Editing a nanobody against a bacterial TIR domain protein

The target was a bacterial Toll/interleukin-1 receptor (TIR) domain-containing protein.

Target sequence: MTYAAFISHATEDKDDLVRPLADILQRLGHTIWYDEFQLRVGDSLRRSIDKGLASSQFGIVVLSPSFFAKQWPQYELDGLVAKEIAGGKVILPLWHKISKDEVLAYSPTLADKVALNTASYSIDELGAALSNVLKGT

Starting nanobody, numbered sequentially along the chain: DVQLVESGGGVVQPGGSLRLSCVASGYSIEDLFMGWYRQAPGKEREKVAHIFFFWYIKYADSAKGRFTISRDESKNTVYLQMNSLRPEDTAAYYCRAQPLIKDVAYWGQGTLVTVSS

Predicted structure:
């Protein structure tokens, strides 16, 4: 079955952001996949993203201090900015508890690809904005 | 509320170019999903190009390779550069904006593009 989106995230971001956000998106009628996308040290980010996109139209990737603490090699971070156009699939970076300067320190190209951030929007507002993107496909 | 003012339409020869502008007020374009639509006489309004966030851009098949959507945050403006224009591109062109967090769309009044010999 096809999901509207999956949410790739560091395990530490699940309870304060990902679960509440997924609940909101599900109430808005979207099928959201996130339990299998908890990232740990040693995981392959590219393989996780590829798995999610195989059955989802969008991939939401939570960029947070806990995400970057997994110490991804640069080629893994570069993969997040690659656009896969088959079927219109898109990676949507979501910034959580992190500044542009901090993201720039890890990846200048990711710093240019901001979709939304938790500093500017409540979780309810993030859900509304993401739902509008998911509906616009 | 968002107010949108389109400009840049006109009459051009086939193969010509036009640049449409859409000035937004009431919101920063950073907080809007923006796009261009067109409606030819007797036809349904159709998507031409839209931009989600600063970097996620989609074009209709009829526009790919010929039209470019862009934005200038300092002028709160979205553009549509239309190259290699054809008579089939003749239409009223409308700017559309949707606030990120609202389920409502705002439309401009439109600007007419006529491509004829």
């Amino acid at each position: 079955m096809t999901y509207a989106a999956f949410i790739s995230h560091a395990t530490e971001d699940k309870d304060d952001l990902v679960r509440p956000l997924a609940d909101i998106l599900q109430r808005l009628g979207h099928t959201i996949w996130y339990d299998e996308f908890q990232l740990r040290v040693g995981d392959s980010l590219r393989r996780s993203i590829d798995k999610g996109l195989a059955s989802s139209q969008f991939g939401i990737v939570v960029l947070s201090p806990s995400f970057f603490a997994k110490q991804w090699p640069q080629y893994e971070l570069d993969g997040l900015v690659a656009k896969e156009i088959a079927g219109g699939k898109v990676i949507l970076p979501l910034w959580h508890k992190i500044s542009k300067d901090e993201v720039l320190a890890y990846s200048p190209t990711l710093a240019d690809k901001v979709a939304l951030n938790t500093a500017s929007y409540s979780i309810d507002e993030l859900g509304a904005a993401l739902s509008n993107v998911l509906k616009g496909t | 509320d968002v107010q949108l003012v389109e400009s840049g339409g006109g009459v051009v020869q086939p193969g010509g170019s036009l640049r449409l502008s859409c000035v937004a007020s009431g919101y920063s374009i950073e907080d809007l999903f923006m796009g261009w639509y067109r409606q030819a006489p007797g036809k349904e309004r159709e998507k031409v190009a839209h931009i989600f966030f600063f970097w996620y851009i989609k074009y209709a098949d009829s526009a790919k390779g010929r039209f470019t959507i862009s934005r200038d945050e300092s002028k709160n403006t979205v553009y549509l550069q239309m190259n290699s224009l054809r008579p089939e591109d003749t239409a009223a062109y409308y700017c559309r904006a949707q606030p990120l967090i609202k389920d409502v769309a705002y439309w401009g009044q439109g600007t007419l593009v006529t491509v004829s010999s």

Every structure and binding outcome here came from computation, and nothing was measured.

The first mutant changed the nanobody's Phe53 to Trp, in CDR2, and it was predicted to diminish binding. Phe53 had rested against the target's Leu92, Ala115, Leu116 and Val133, a hydrophobic patch where a strand, a loop and a helix meet. Trp kept most of these partners but exchanged Leu92 for Val114. Nearby, the nanobody's Trp55 reached the target's Val81 while losing Val90, Leu92 and its hydrogen bond to the Val114 backbone. The larger ring probably fitted only by unseating this neighbor. The starting design remained the running best.

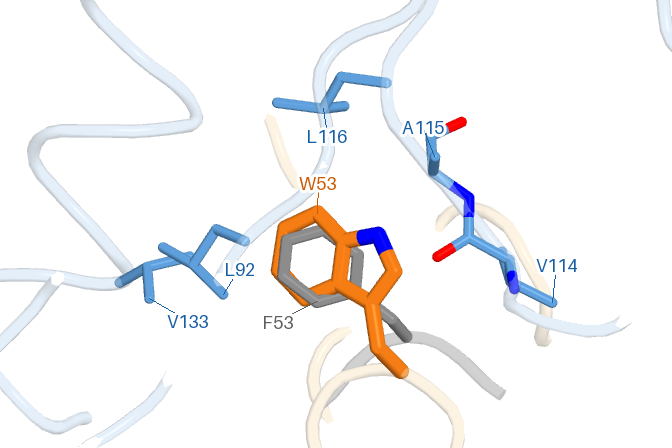
Phe53 to Trp beside target Leu92, Val114, Ala115, Leu116 and Val133, with the old side chain in gray, the new one in orange and the target's residues in blue. Only one of the repeated predictions is pictured each time, with dashes for its possible hydrogen bonds; a bond that most other predictions lack is treated as absent in the text.

The next mutant changed Phe53 to Gly and came out far behind in the prediction. The nanobody could no longer be placed on the target with confidence. Glycine has no side chain to cover the hydrophobic patch, and it also makes a loop more flexible. Together with the Trp mutant, this suggested that the site needed filling with something close to the size of Phe, which was kept.

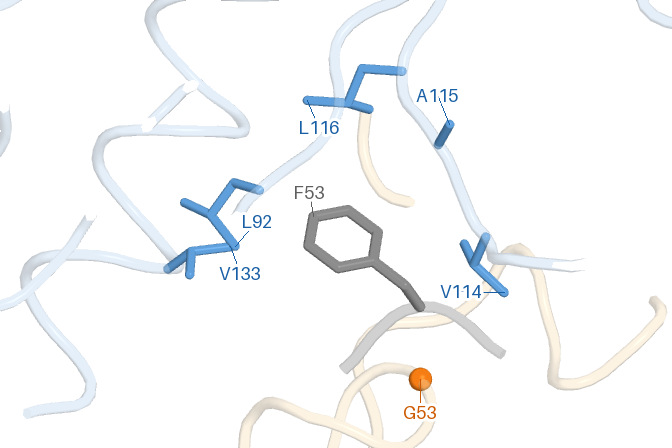
Phe53 to Gly, with target Leu92, Val114, Ala115, Leu116 and Val133.

Changing Phe33 to Met, in CDR1, was predicted to boost binding greatly. Both side chains lay against Asn132 and Val133 on a target helix, so the contact partners did not explain the gain. Met is hydrophobic like Phe but slimmer and more flexible, and it may have followed the helix surface more comfortably than a rigid ring could. This mutant became the running best.

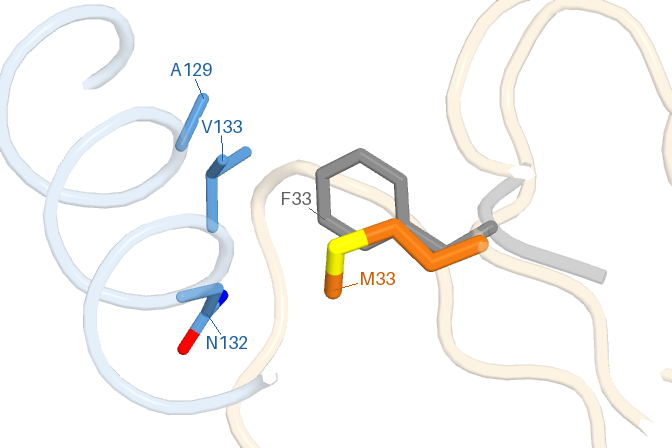
Phe33 to Met, with target Ala129, Asn132 and Val133.

With Met33 in place, changing Ser28 to Thr in CDR1 left predicted binding about level. Neither of these small hydroxyl-bearing residues touched the target consistently. Elsewhere, the nanobody's Asp31 gained a hydrogen bond to the target's Tyr121, while its Phe54 lost contact with the target's Asp112. These shifts brought no clear net benefit, and the edit was not kept.

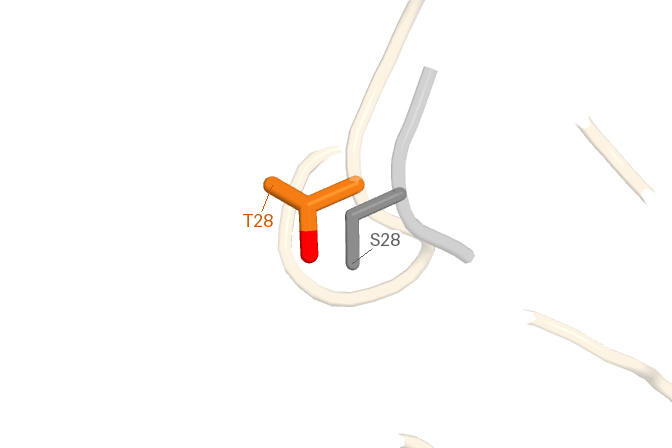
Ser28 to Thr, with no target residue close enough to be drawn.

Phe53 to Gly was then made in the Met33 background, where it was predicted to diminish binding sharply. In the running best, Phe53 sat against the target's Ala115 and Val133, whereas Gly made no lasting contact. The loss spread along CDR2, as Phe54 parted from the target's Asp112 and Trp55 from its Val90 and Val114. The ring at position 53 therefore seemed to support its neighbors as well as making contacts of its own, and it stayed.

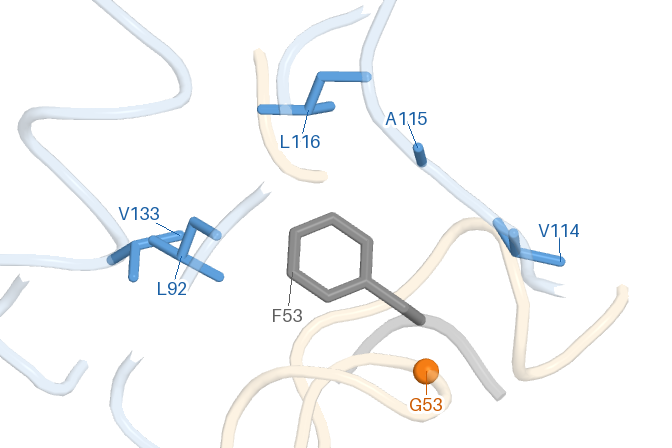
Phe53 to Gly, with target Leu92, Val114, Ala115, Leu116 and Val133.

A mutant changing Met33 to Ile came out behind in the prediction. Where Met had packed against the target's Asn132 and Val133, Ile only grazed Asn132 and Thr137. The nanobody's Asp31 gained its hydrogen bond to Tyr121, but in CDR2 Phe54 lost the target's Asp112, and Trp55 lost Val114 and Ala115. Ile is shorter than Met and branches next to the backbone, so it probably could not reach along the helix in the same way. Hydrophobicity alone did not appear to be enough, and Met33 was retained.

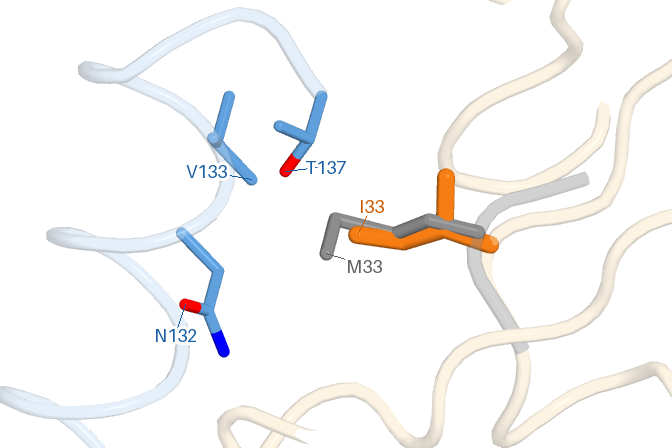
Met33 to Ile, with target Asn132, Val133 and Thr137.

Changing Phe52 to Asn, in CDR2, put the mutant far behind in the prediction. Phe had lain against the target's Gly136, while Asn just brushed Val133. The rest of the loop rearranged its contacts: Phe54 left the target's Asp112 for Leu92, Pro93 and Ala115, Phe53 lost Val133, and Trp55 lost Val90. A small polar amide may have been a poor support for this run of aromatic residues, and the new contacts evidently did not make up for those lost. The running best was unchanged.

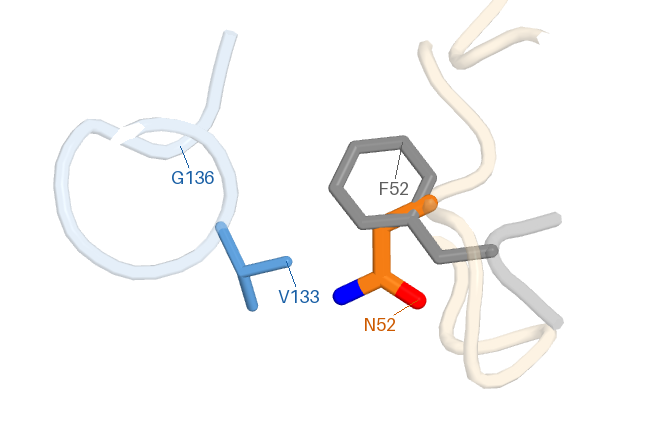
Phe52 to Asn, with target Val133 and Gly136.

In CDR3, changing Ile101 to Arg was predicted to diminish binding severely. Ile had packed against Tyr121 in a target loop and Glu125 on the helix, but with Arg the prediction gave no reliable arrangement of the complex. An arginine near a glutamate can look like an easy salt bridge, yet it needs room and a suitable angle. The long, charged side chain plausibly did not fit a place that had held a compact nonpolar one. Ile101 stayed.

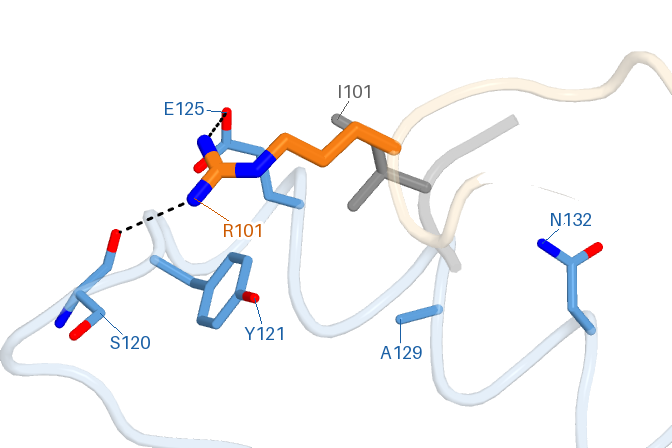
Ile101 to Arg, with target Ser120, Tyr121, Glu125, Ala129 and Asn132.

The next mutant combined Met33 to Phe, Phe52 to Leu and Ile101 to Val, and it came out behind in the prediction. Phe33 touched the target's Thr137 in place of Asn132 and Val133. Leu52 gave up the contact with Gly136 and found no regular partner, while Val101 preserved the packing on Tyr121 and Glu125. The nanobody's Asp31 gained its hydrogen bond to Tyr121, and its Trp55 lost Val114. Undoing the earlier Met33 edit was a plausible cause of the drop, but this mutant could not separate the three edits. None was carried forward.

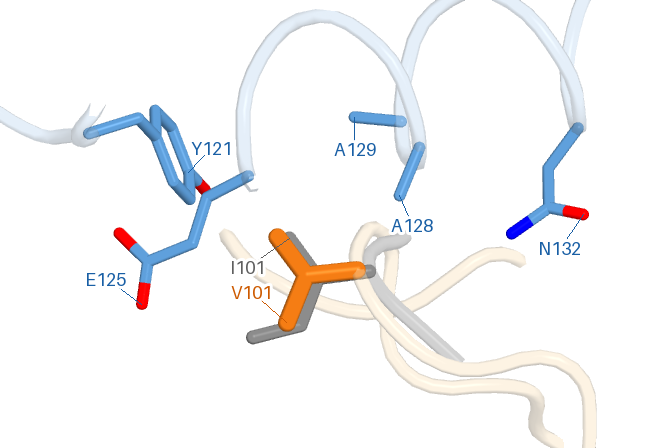
Ile101 to Val, one of this mutant's edits, with target Tyr121, Glu125, Ala128, Ala129 and Asn132.

Changing Phe52 to Ile on its own was predicted to boost binding. Ile traded the contact with the target's Gly136 for a light touch on Val133, and the nanobody's Asp31 gained its hydrogen bond to Tyr121. That bond had also appeared in mutants that were level or behind, so the contacts offered little explanation. One possibility was that a hydrophobic side chain branched at its beta carbon steadied CDR2 in a useful shape. The mutant, carrying Met33 and Ile52, became the running best.

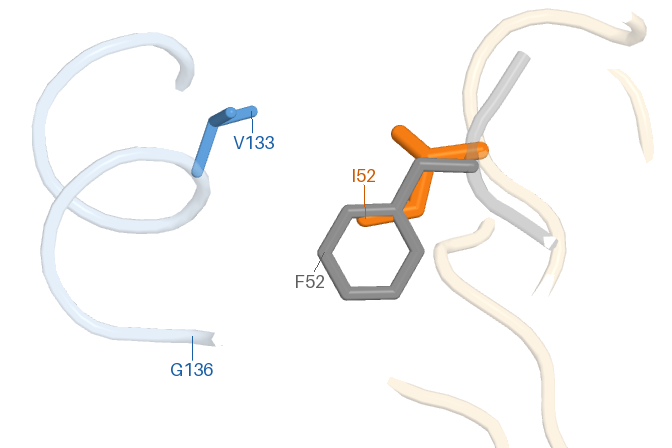
Phe52 to Ile, with target Val133 and Gly136.

Ser28 to Thr, made in this new background, neither boosted nor diminished predicted binding appreciably. The position again had no sustained contact with the target, and the rest of the interface kept its partners. An extra methyl group away from the binding surface seemed to matter little, and the running best stood.

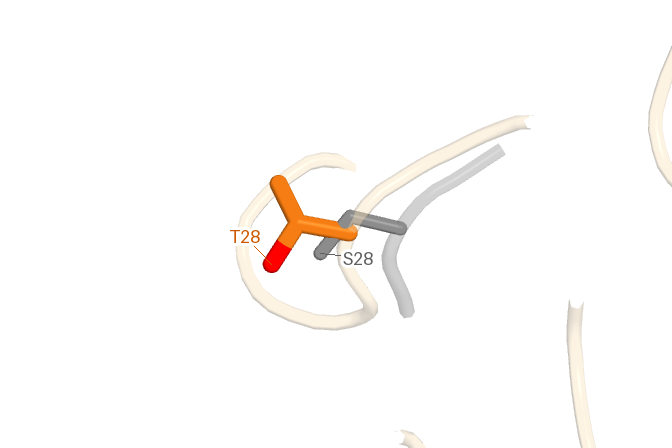
Ser28 to Thr, with no target residue near enough to appear.

A mutant changing Asp103 to Trp, in CDR3, fell far behind in the prediction. Asp had formed a salt bridge with Lys135 on the target helix, and with Trp there was no dependable model of the bound nanobody. The edit removed a negative charge facing a positive one and added a bulky ring, either of which could have done the damage. Asp103 was kept.

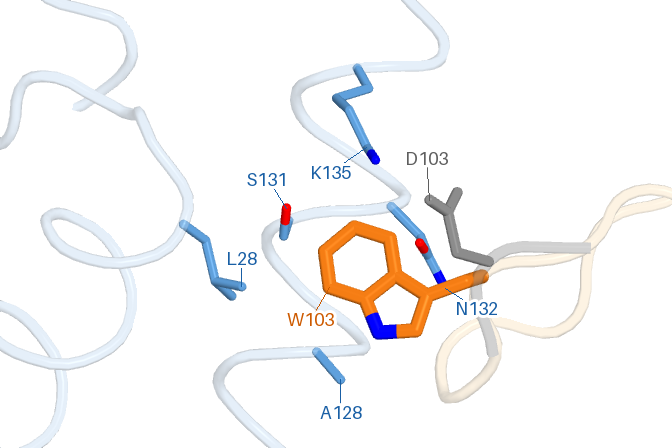
Asp103 to Trp, with target Leu28, Ala128, Ser131, Asn132 and Lys135.

Another mutant combined Ser28 to Thr and Ile29 to Leu in CDR1 with Ile57 to Thr in CDR2, and it came out ahead in the prediction. None of these positions held a steady contact with the target before or after, so any benefit was presumably indirect, perhaps through the shape of the loops. Ser28 to Thr had been neutral alone, which pointed toward the other edits or the combination, though neither was tested separately. All three were carried into the new running best.

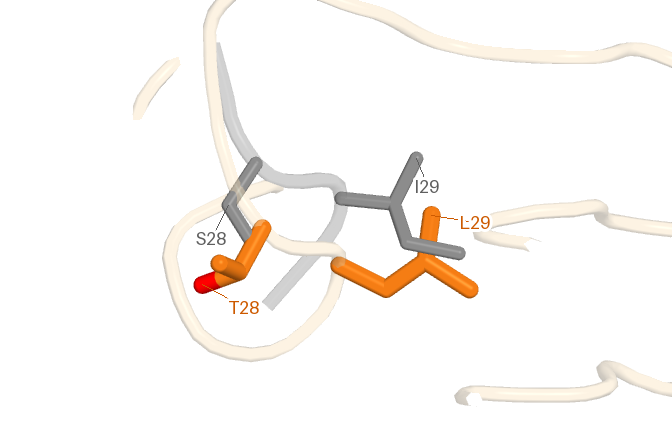
Ser28 to Thr and Ile29 to Leu, with no target residue close enough to be drawn.

Changing Asp31 to Gly in CDR1, Tyr56 to Phe in CDR2 and Ile101 to Thr in CDR3 together was predicted to diminish binding. Gly31 could not make the side-chain hydrogen bond to the target's Tyr121. Phe56 kept the packing on the target's Phe58 and Val90 and added Val133, while Thr101 still lay against Tyr121 and Glu125. The missing hydrogen bond was the most visible loss, but removing a hydroxyl at position 56 or adding one at 101 could also have contributed. The edits were all left behind.

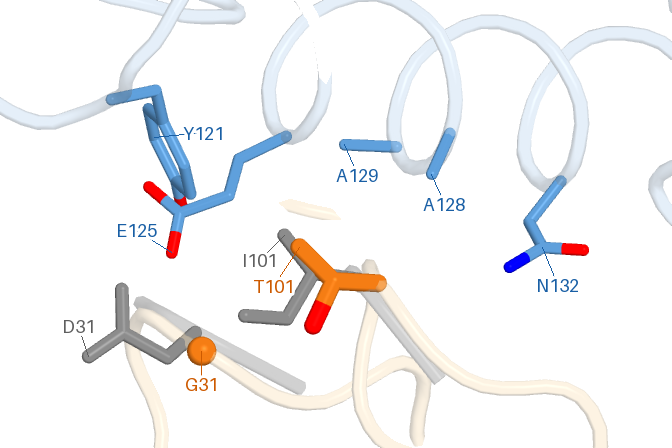
Ile101 to Thr and Asp31 to Gly, with target Tyr121, Glu125, Ala128, Ala129 and Asn132.

Ile101 to Val alone came out about even with the running best in the prediction. Val packed against the target's Tyr121 and Glu125 just as Ile had. It has the same branched, nonpolar character with one carbon fewer, and that carbon appeared to be dispensable. With no clear gain, Ile101 remained.

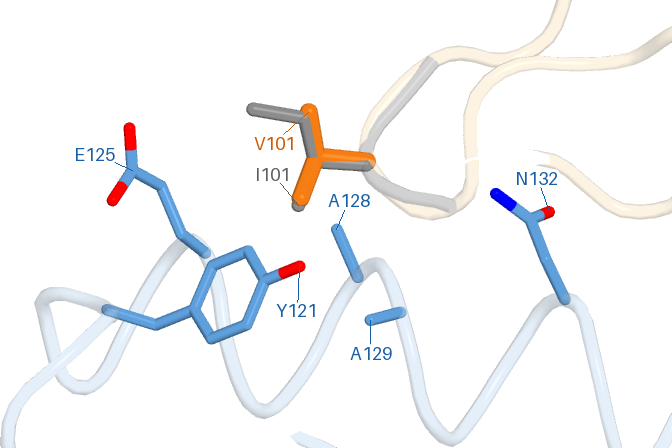
Ile101 to Val, with target Tyr121, Glu125, Ala128, Ala129 and Asn132.

Changing Trp55 to Tyr, in CDR2, was predicted to diminish binding greatly. Trp had spread across Val90, Leu92 and Pro93 on a target strand and Lys113, Val114 and Ala115 in a loop, with a hydrogen bond to the Val114 backbone. Tyr reached only Lys113, packing against it and bonding to its backbone. The nanobody's Tyr56 also lost the target's Phe58, and its framework Tyr37 lost a hydrogen bond to the Thr137 backbone. A single ring apparently could not match the breadth of the indole or the position of its hydrogen bond donor, so Trp55 stayed.

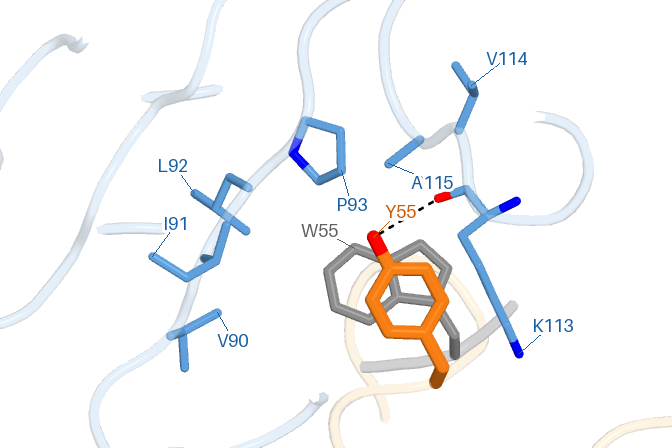
Trp55 to Tyr, with target Val90, Ile91, Leu92, Pro93, Lys113, Val114 and Ala115.

A mutant changing Ile52 to Leu came out far behind in the prediction. The light touch on the target's Val133 disappeared. The nanobody's Trp55 gained a hydrogen bond to the Lys113 backbone, but Met33 lost Val133, and the framework residues Tyr37 and Lys47 lost their hydrogen bonds to the target's Thr137. Leu and Ile have the same atoms and differ in where they branch, which suggested that shape at position 52 influenced how the wider binding surface sat. The edit was not kept.

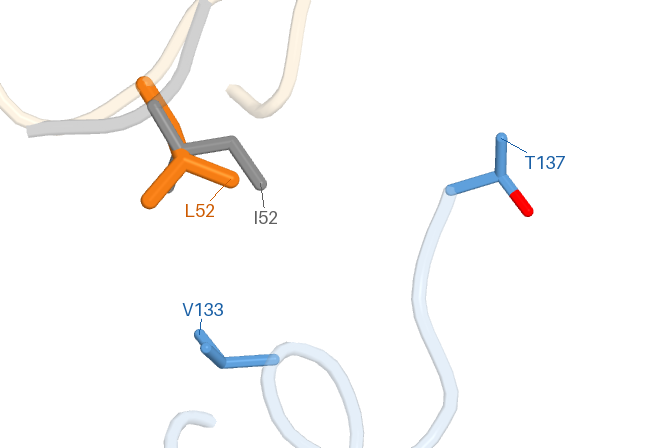
Ile52 to Leu, with target Val133 and Thr137.

The best design overall carried Ser28 to Thr, Ile29 to Leu, Phe33 to Met, Phe52 to Ile and Ile57 to Thr. It came out far ahead of the start in the prediction, with a confidently modelled interface.

Final nanobody: DVQLVESGGGVVQPGGSLRLSCVASGYTLEDLMMGWYRQAPGKEREKVAHIIFFWYTKYADSAKGRFTISRDESKNTVYLQMNSLRPEDTAAYYCRAQPLIKDVAYWGQGTLVTVSS

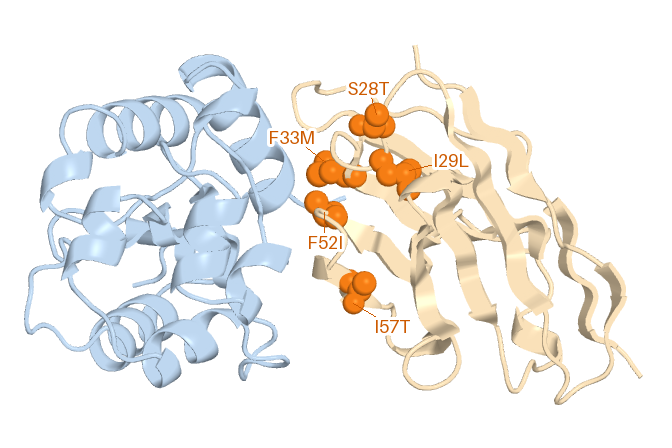
The whole final complex, with the target in pale blue, the nanobody in pale orange and the side chains that differ from the start as orange spheres.

Against this target, the predictions favored an aromatic CDR2 covering the hydrophobic strand and loop surface. That meant Phe53 on the target's Leu92, Ala115, Leu116 and Val133, Trp55 spanning Val90 to Ala115 and bonding to the Val114 backbone, and a ring at position 56 against Phe58 and Val90. Along the target helix, they favored a flexible Met33 on Asn132 and Val133, and a compact Ile or Val at position 101 against Tyr121 and Glu125. Ile was the preferred residue at position 52, despite scarcely touching the target.

Polar contacts completed the modelled interface. The nanobody's Asp103 paired with the target's Lys135, Asp31 bonded to Tyr121, and the backbones of Leu100 and Lys102 bonded to Asn132. Its Tyr37, Lys47 and His50 bonded to the target's Thr137, although those positions were never varied. The predictions argued against Gly or Trp at position 53, Tyr at 55, Asn or Leu at 52, Phe or Ile at 33, Arg at 101 and Trp at 103. Even substitutions within one chemical class could be costly, so the favored side chains matched their sites in shape as well as chemistry.